Reading the interface between a nanobody and dihydroneopterin aldolase

The site considered here on dihydroneopterin aldolase, an enzyme of folate synthesis, poses a problem of mixed chemistry. Its loops and short pieces of helix and strand set histidines, serines and charged groups right beside leucine, isoleucine and proline. A binder has to cover the greasy parts while accommodating their polar neighbours. Every structure and outcome below is computed, not measured.

Target sequence: MSISVGLDDYLVHGIHGFYDREHNKPQPFNISVRVDLSSSAEDGQLGSTVDYAKLQEAIDNVVLHSSPTRLLETMAQRISEQIQDSENVKTVFVRIEKPEAPLPHPGGLPYIEYTWNR

Starting nanobody sequence: QVQLQESGGGLVQPGGSLRLSCAASGSTSNLEFMGWYRQAPGKQREQVATINRAGYGIYADSVKGRFTISRDNAKNTVYLQMNSLKPEDTAVYYCNAYWTVRGGYLDESWGQGTQVTVSS

In silico complex, binder last:
């Protein structure tokens, strides 16, 4: 048996980005996280579970309350690191969308997807 | 709602120092970012420095190494220590703050500004 816990489409504004003009004001990041838990967890696996409030806290800690990042990949890796410490966690998946990213031409939704496996 | 009160502006000689302060009042429990912007006559307002709740600052290239932003969360106050001032730093300096409203969006507030003049 395996269980996944997730948080989809959590919108957070922060000051991150590669270009200097991205640092002038907060911009939106739309973030989704999924965590796959060990199927060996029986009713005695207390304190190692992950709830969706903890996923939201991990995102807040990185986007709002930590050092700015230049790359979305770094942001995703740091979010995963906040979650990985629970022994029952097998996989962390992070998707970050950056709808206001500076692109050469209008259009498109830049994003990254990051996966960590134990 | 958040109201902002700047202080510390004035006239200083080139090479001198000033320290700006900005105190926030009102609904201050969700202040995520505070910062300083400036506007010289005939120019667009530009970022000087911004600091998040955890104390990490971002600076404009033109002020790196000379200006330091800091914040006292207990007093809801942001500071800008300005050293090695140059005539091109002459501007009205505005404090701003961003705070969380529902749905992950931020609102912002601005102070009325304080004049900094660097002249010999």
């Amino acid at each position: 048996m395996s269980i996944s816990v997730g948080l989809d489409d959590y919108l957070v504004h922060g000051i991150h980005g590669f270009y200097d003009r991205e640092h002038n004001k907060p911009q939106p990041f739309n973030i989704s996280v999924r965590v796959d838990l060990s199927s060996s967890a029986e009713d005695g696996q207390l304190g190692s579970t992950v709830d969706y409030a903890k996923l939201q806290e991990a995102i807040d800690n990185v986007v709002l309350h930590s050092s700015p990042t230049r790359l979305l990949e770094t942001m995703a890796q740091r979010i995963s690191e906040q979650i990985q410490d629970s022994e029952n966690v097998k996989t962390v998946f992070v998707r970050i969308e950056k709808p206001e990213a500076p692109l050469p031409h209008p259009g498109g939704l830049p994003y990254i997807e990051y996966t960590w496996n134990r | 709602q958040v109201q902002l009160q700047e202080s510390g502006g004035g006239l200083v000689q080139p090479g001198g120092s000033l320290r700006l302060s900005c105190a926030a009042s009102g609904s201050t429990s969700n202040l995520e970012f505070m910062g300083w912007y400036r506007q010289a006559p005939g120019k667009q307002r530009e970022q000087v420095a911004t600091i998040n709740r955890a104390g990490y600052g971002i600076y404009a290239d033109s002020v790196k190494g000379r200006f330091t932003i800091s914040r006292d969360n207990a007093k809801n106050t942001v500071y800008l220590q300005m050293n090695s001032l140059k005539p091109e730093d002459t501007a009205v300096y505005y404090c701003n703050a961003y705070w969380t409203v529902r749905g992950g969006y931020l609102d912002e507030s601005w102070g009325q500004g304080t004049q900094v003049t660097v002249s010999s």

Numbering runs sequentially along each chain and follows no antibody scheme. At the start, the nanobody's three binding loops, CDR1, CDR2 and CDR3, all reach the target, as do its framework residues Tyr37 and Gln47. Each step makes a replacement in the nanobody and compares the variant with the running best, initially the starting design.

Problem 1. For predicted binding, is Tyr105→Val an upgrade or a downgrade?

Solution. Neither; it is a sideways move, and the starting design stays. Tyr105 in CDR3 lies against target Leu11 and His13, which the smaller valine only grazes. Binder Thr50 also loses touch with target Ile15. Apparently these contacts contribute little.

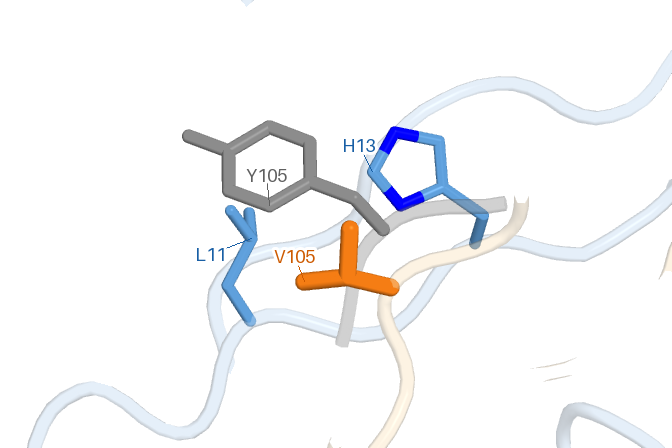
Tyr105→Val beside target Leu11 and His13, with the old side chain in gray, the new one in orange and target residues in blue. Each close-up shows one of several predicted models, with close polar atoms joined by dashes; a bond that most other predictions lack is treated as absent in the text.

Problem 2. How does Ile58→Tyr stack up against the running best on predicted binding?

Solution. Behind it. Ile58 in CDR2 rests on target Ile15 and Pro68, a nonpolar match. Tyrosine leaves both for target His23, whose backbone loses its hydrogen bond from binder Gln47. The long ring seems a poorer fit for this patch.

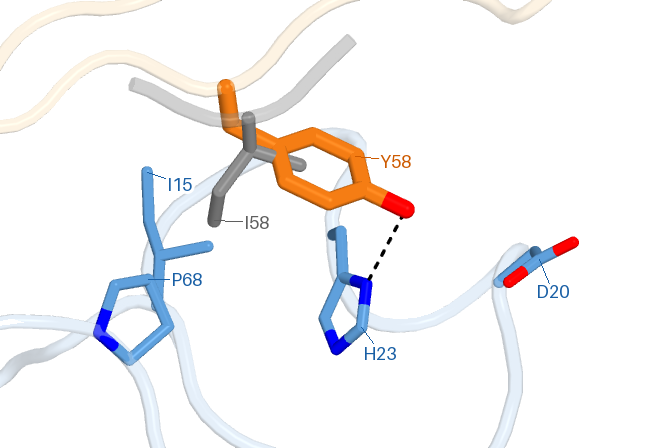
Ile58→Tyr with target Ile15, Asp20, His23 and Pro68.

Problem 3. Before Phe33→Ser goes on the order sheet, is it expected to hurt binding?

Solution. Yes, badly. Phe33 in CDR1 spans target Gly14, Ile15, Pro26 and Leu64, a largely nonpolar surface that suits an aromatic ring. With serine, the nanobody cannot be placed reliably on the target, which suggests that the ring anchors the complex.

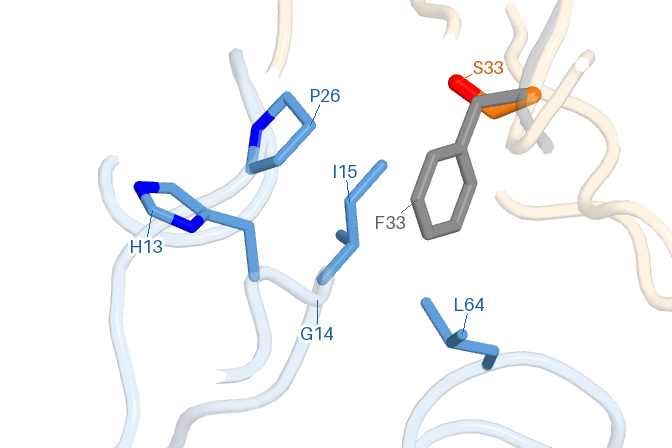
Phe33→Ser, laid onto the earlier design's pose, with target His13, Gly14, Ile15, Pro26 and Leu64.

Problem 4. Is predicted binding lost with Glu32→Asp?

Solution. No, it is gained, and this variant becomes the running best. Glu32 in CDR1 touches target Leu64 and hydrogen-bonds to His65, whereas the shorter aspartate holds no lasting contact. Next door, binder Phe33 picks up target His13, but the binder's Gln47 bond to His23, Thr50 contact with Ile15 and Tyr105 contact with Leu11 all lapse. The contacts do not readily explain the gain.

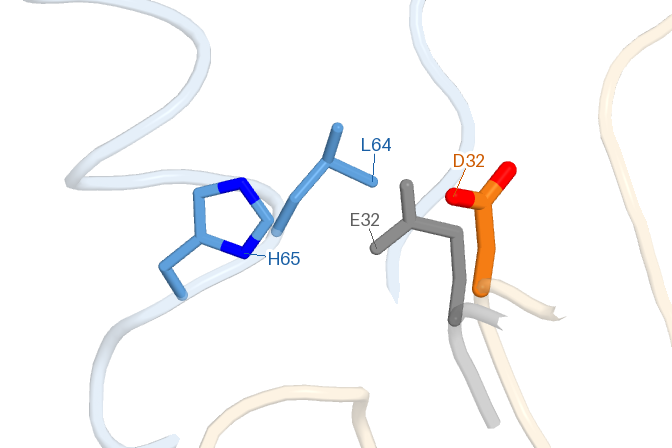
Glu32→Asp with target Leu64 and His65.

Problem 5. Is Tyr105→Ala a predicted upgrade or downgrade?

Solution. Neither, so the running best stands. Tyr105 now only brushes target His13, and alanine does the same. A ring that buries so little probably costs little to remove.

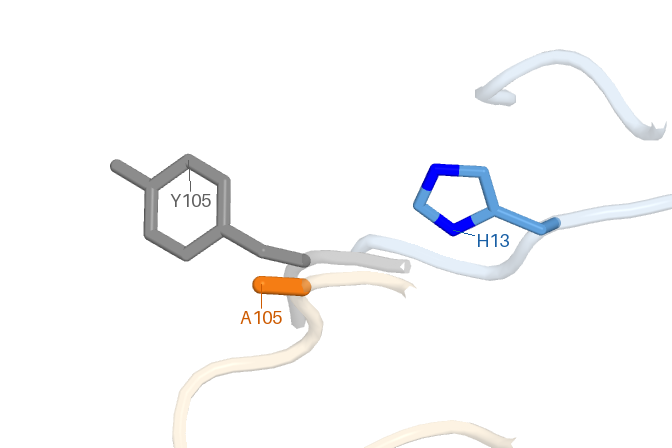
Tyr105→Ala beside target His13.

Problem 6. Where does Asn52→Asp stand against the running best on predicted binding?

Solution. Far behind it. Asn52 in CDR2 hydrogen-bonds to the backbone of target Leu64 and Ser66. Aspartate bonds to His65 instead. Binder Phe33 slips off target Gly14 and Ile15, and binder Ala54 off His65, although binder Gln47 and Thr50 gain contacts. Asparagine can donate hydrogen bonds to backbone carbonyls and a carboxylate cannot, a likely reason that such similar shapes fare so differently.

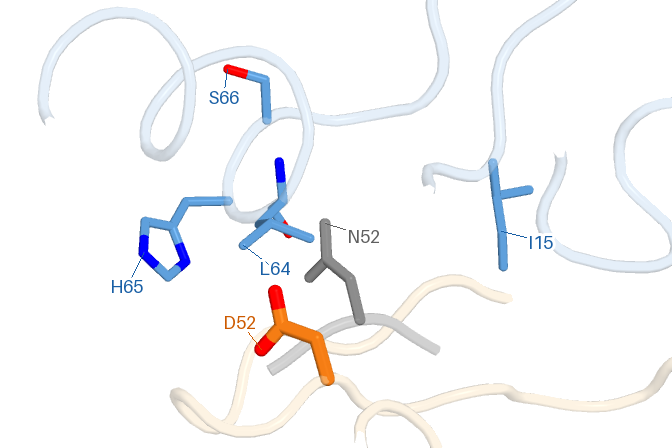
Asn52→Asp with target Ile15, Leu64, His65 and Ser66.

Problem 7. Would ordering Phe33→Asn mean giving up predicted binding?

Solution. Yes, a great deal. Asparagine still reaches target Ile15 and Pro26 but loses the ring's contacts with His13, Gly14 and Leu64. A small polar amide appears to be poor cover for this broad surface.

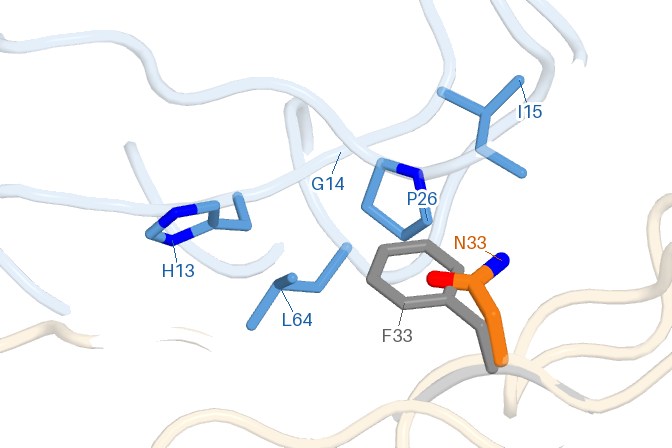
Phe33→Asn with target His13, Gly14, Ile15, Pro26 and Leu64.

Problem 8. Is binding lost in the prediction for Phe33→Gly?

Solution. Yes, it declines sharply. Glycine offers no side chain to the surface from target His13 through Ile15, or to Pro26 and Leu64, and no dependable arrangement of the complex emerges. As with serine and asparagine, the missing nonpolar bulk is the probable cause.

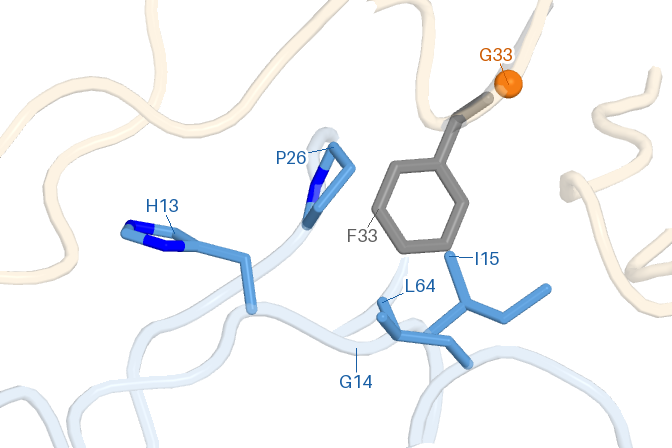
Phe33→Gly, laid onto the earlier design's pose, with target His13, Gly14, Ile15, Pro26 and Leu64.

Problem 9. For modelled binding, is Tyr56→Ile an upgrade or a downgrade?

Solution. An upgrade, carried forward with Asp32 as the new running best. Tyr56 in CDR2 lies along target His65, Ser66 and Ser67; isoleucine keeps just the two serines. Binder Gln47 regains its bond to the target's His23 backbone, and binder Thr50 returns to Ile15, while binder Phe33, Tyr37 and Ile58 shed contacts with target His13, Asn24 and His23, respectively. A more compact nonpolar side chain may let the surrounding interface settle better.

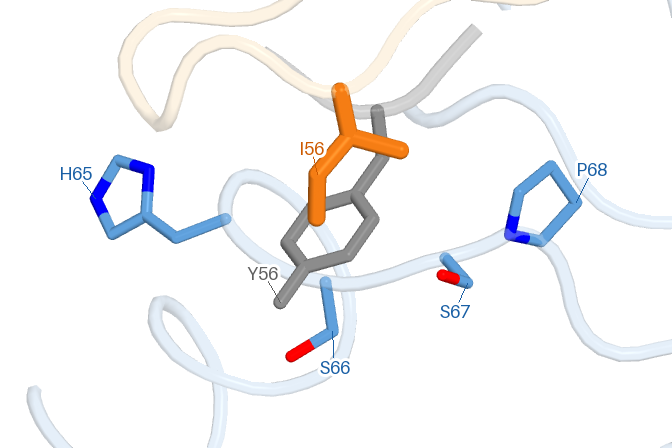
Tyr56→Ile with target His65, Ser66, Ser67 and Pro68.

Problem 10. How does Tyr105→Phe compare with the running best on predicted binding?

Solution. Roughly level, and it is not kept. With or without its hydroxyl, the ring merely skims target His13. Together with valine and alanine, this points to an undemanding position.

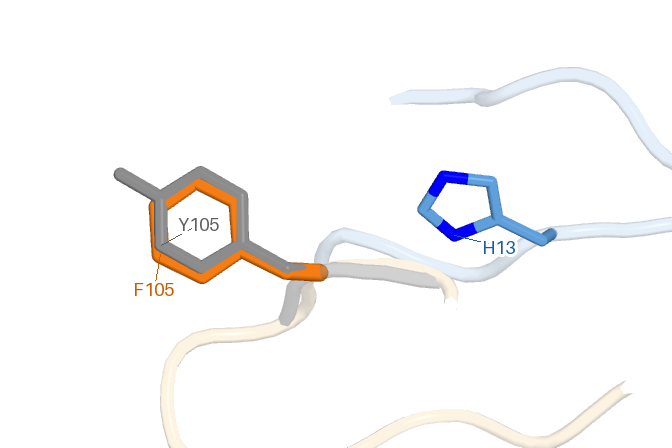
Tyr105→Phe beside target His13.

Problem 11. Before Ile58→Thr is ordered, is it predicted to hurt binding?

Solution. Yes, it suffers. Threonine is branched like isoleucine but smaller and more polar. It makes only glancing contact with target Ile15, His23 and Pro68, so it probably leaves the nonpolar patch underfilled.

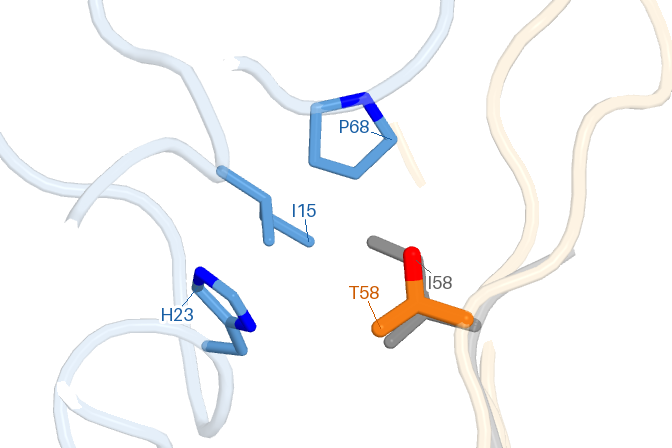
Ile58→Thr with target Ile15, His23 and Pro68.

Problem 12. Is predicted binding lost with Ile58→Tyr, now that the nanobody carries Asp32 and Ile56?

Solution. Yes, it declines. This time tyrosine touches target Pro68 and both lies against His23 and hydrogen-bonds to it, yet the new bond does not rescue the variant. Every replacement tried here weakens or loses the contact with target Ile15, which may be the one that matters.

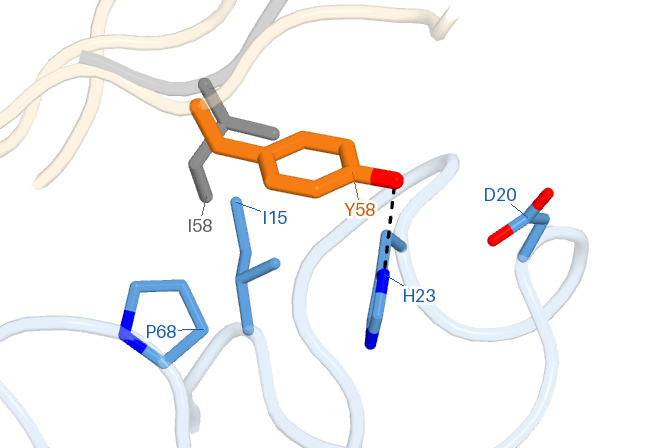
Ile58→Tyr with target Ile15, Asp20, His23 and Pro68.

Problem 13. Is Gly104→Pro an upgrade or a downgrade for computed binding?

Solution. A downgrade. Gly104 in CDR3 uses its backbone to hydrogen-bond to target His13. Proline trades that bond for contact with target Leu11. It has no backbone NH and restricts the loop's shape, and either feature could account for the loss.

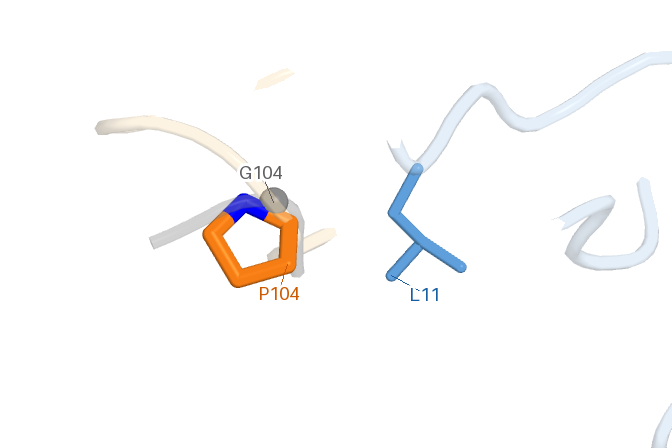
Gly104→Pro beside target Leu11.

Problem 14. How does Leu106→Tyr stack up against the running best in predicted binding?

Solution. Far behind it. Leu106 in CDR3 sits against both target His13 and Pro26, while tyrosine keeps only His13. The longer, flat side chain seems unable to fit where the branched leucine does.

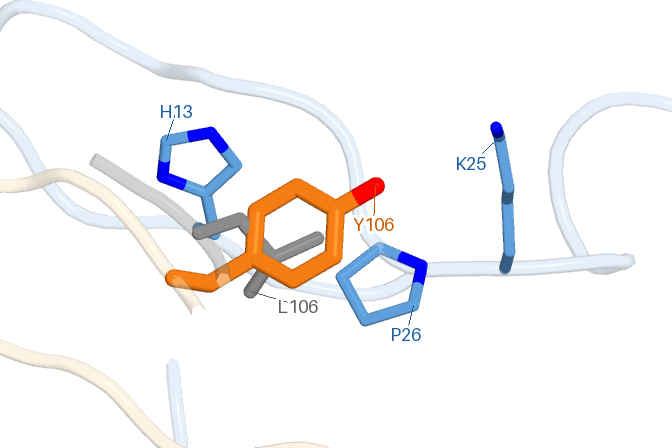
Leu106→Tyr with target His13, Lys25 and Pro26.

Problem 15. If Asn52→Thr goes on the order sheet, is binding expected to suffer?

Solution. Yes, it is. Threonine stays against target His65 but makes neither backbone bond to Leu64 or Ser66, probably because its hydroxyl lacks the amide's reach. Binder Gln47 also loses its bond to target His23, while binder Tyr37 gains contact with Asn24.

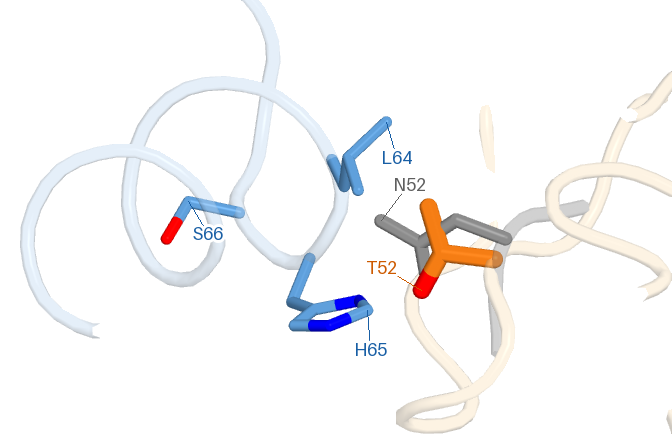
Asn52→Thr with target Leu64, His65 and Ser66.

Problem 16. Is predicted binding lost with Asp32→Glu?

Solution. Yes, it declines. Asp32 by now touches target Leu64. Glutamate does too, and restores the hydrogen bond to His65. Binder Tyr105 regains target Leu11, while binder Tyr98 loses Lys25. The cause remains unclear, but aspartate is preferred with either tyrosine or isoleucine at binder position 56, so an extra hydrogen bond does not guarantee a better design.

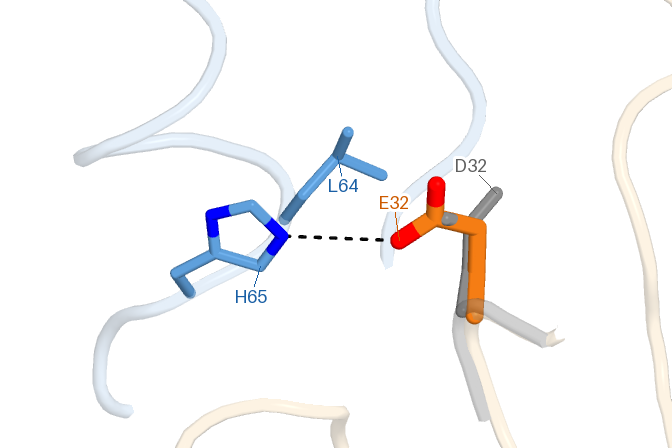
Asp32→Glu with target Leu64 and His65.

Problem 17. For predicted binding, is Ile56→Ser an upgrade or a downgrade?

Solution. A large downgrade. Serine swaps isoleucine's packing against target Ser66 and Ser67 for a hydrogen bond to Ser67. Binder Phe33 and Ile58 pick up target His13 and His23, respectively, without making up the difference. Although the target residues are polar, this position seems to need nonpolar bulk, with isoleucine a better size than tyrosine.

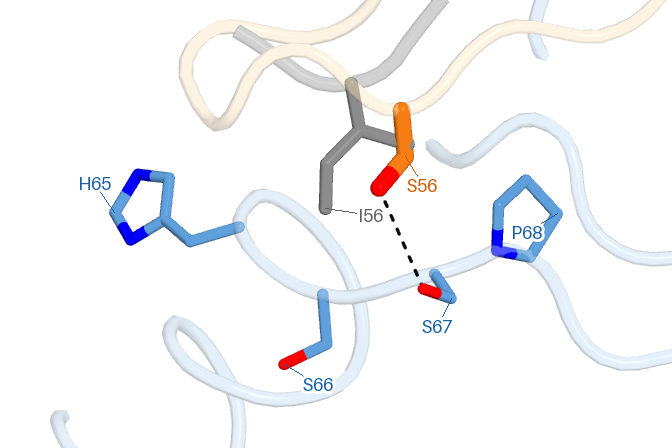
Ile56→Ser with target His65, Ser66, Ser67 and Pro68.

Problem 18. Where does Asn52→His fall against the running best on modelled binding?

Solution. Far behind it. Histidine leans on target Leu64 and makes neither backbone bond. Binder Phe33 loses target Gly14, Ile15 and Leu64 while gaining His13, and binder Tyr37 gains Asn24. The bulkier ring plausibly disturbs the seating of Phe33. Aspartate, threonine and histidine all lose the same pair of bonds, which suggests why asparagine does best.

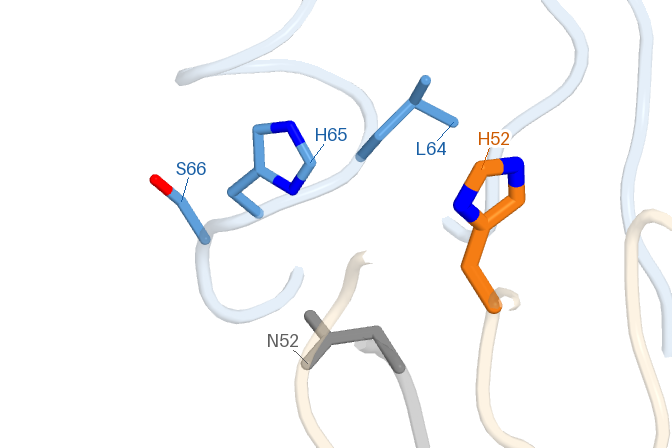
Asn52→His with target Leu64, His65 and Ser66.

Problem 19. Before Leu106→Arg is ordered, is it predicted to hurt binding?

Solution. Yes, severely. Leucine's fit against target His13 and Pro26 gives way to a complex with no trustworthy placement, so there are no new contacts to read. A long, charged side chain probably suits this spot poorly, and nearby target Lys25 might repel it.

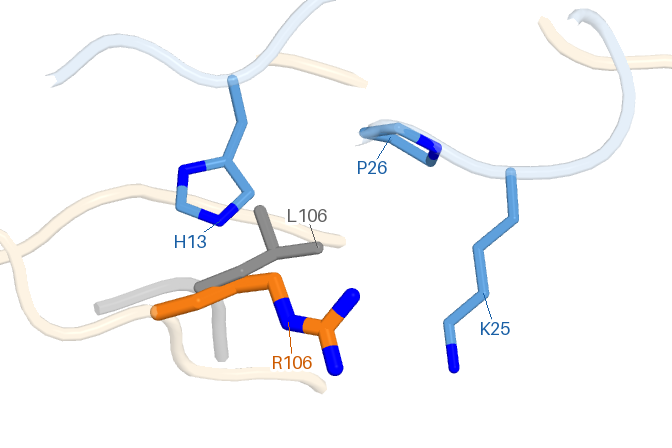
Leu106→Arg, with target His13, Lys25 and Pro26 drawn.

The best design overall carries Glu32→Asp + Tyr56→Ile. Its predicted binding is far better than that of the starting design, and its modelled interface is of moderate confidence.

Final nanobody sequence: QVQLQESGGGLVQPGGSLRLSCAASGSTSNLDFMGWYRQAPGKQREQVATINRAGIGIYADSVKGRFTISRDNAKNTVYLQMNSLKPEDTAVYYCNAYWTVRGGYLDESWGQGTQVTVSS

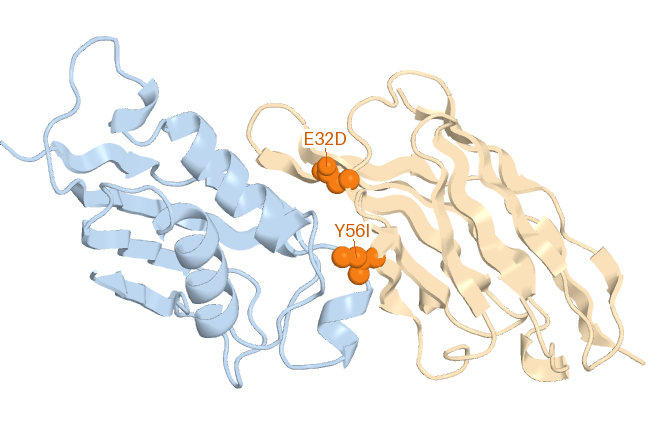
The whole final complex, with the target in pale blue, the binder in pale orange and the side chains that differ from the start as orange spheres.

For this target, the predictions favor a binder built around a few closely fitted side chains. Phe33 supplies an aromatic ring over target Gly14, Ile15, Pro26 and Leu64. Asn52 supplies a neutral amide for the backbone of target Leu64 and Ser66. Branched nonpolar side chains do best at three further binder positions: Ile56 along target Ser66 and Ser67, Ile58 on Ile15 and Pro68, and Leu106 against His13 and Pro26.

Elsewhere on the binder, the predictions favor the shorter acid at position 32 and glycine at 104, whose backbone bonds to target His13, while position 105 accepts tyrosine, phenylalanine, valine or alanine. Framework Tyr37 and Gln47 bond to the backbone of target Asn24 and His23, and binder Asp61 sits near the like-charged target Asp20, but no step tests their importance.

The predictions argue against small or polar residues at binder position 33, departures from asparagine at 52, serine at 56, tyrosine or threonine at 58, proline at 104, and tyrosine or arginine at 106. Above all, they discourage giving up well-fitted packing or backbone bonds for a new hydrogen bond to one of the target's polar residues.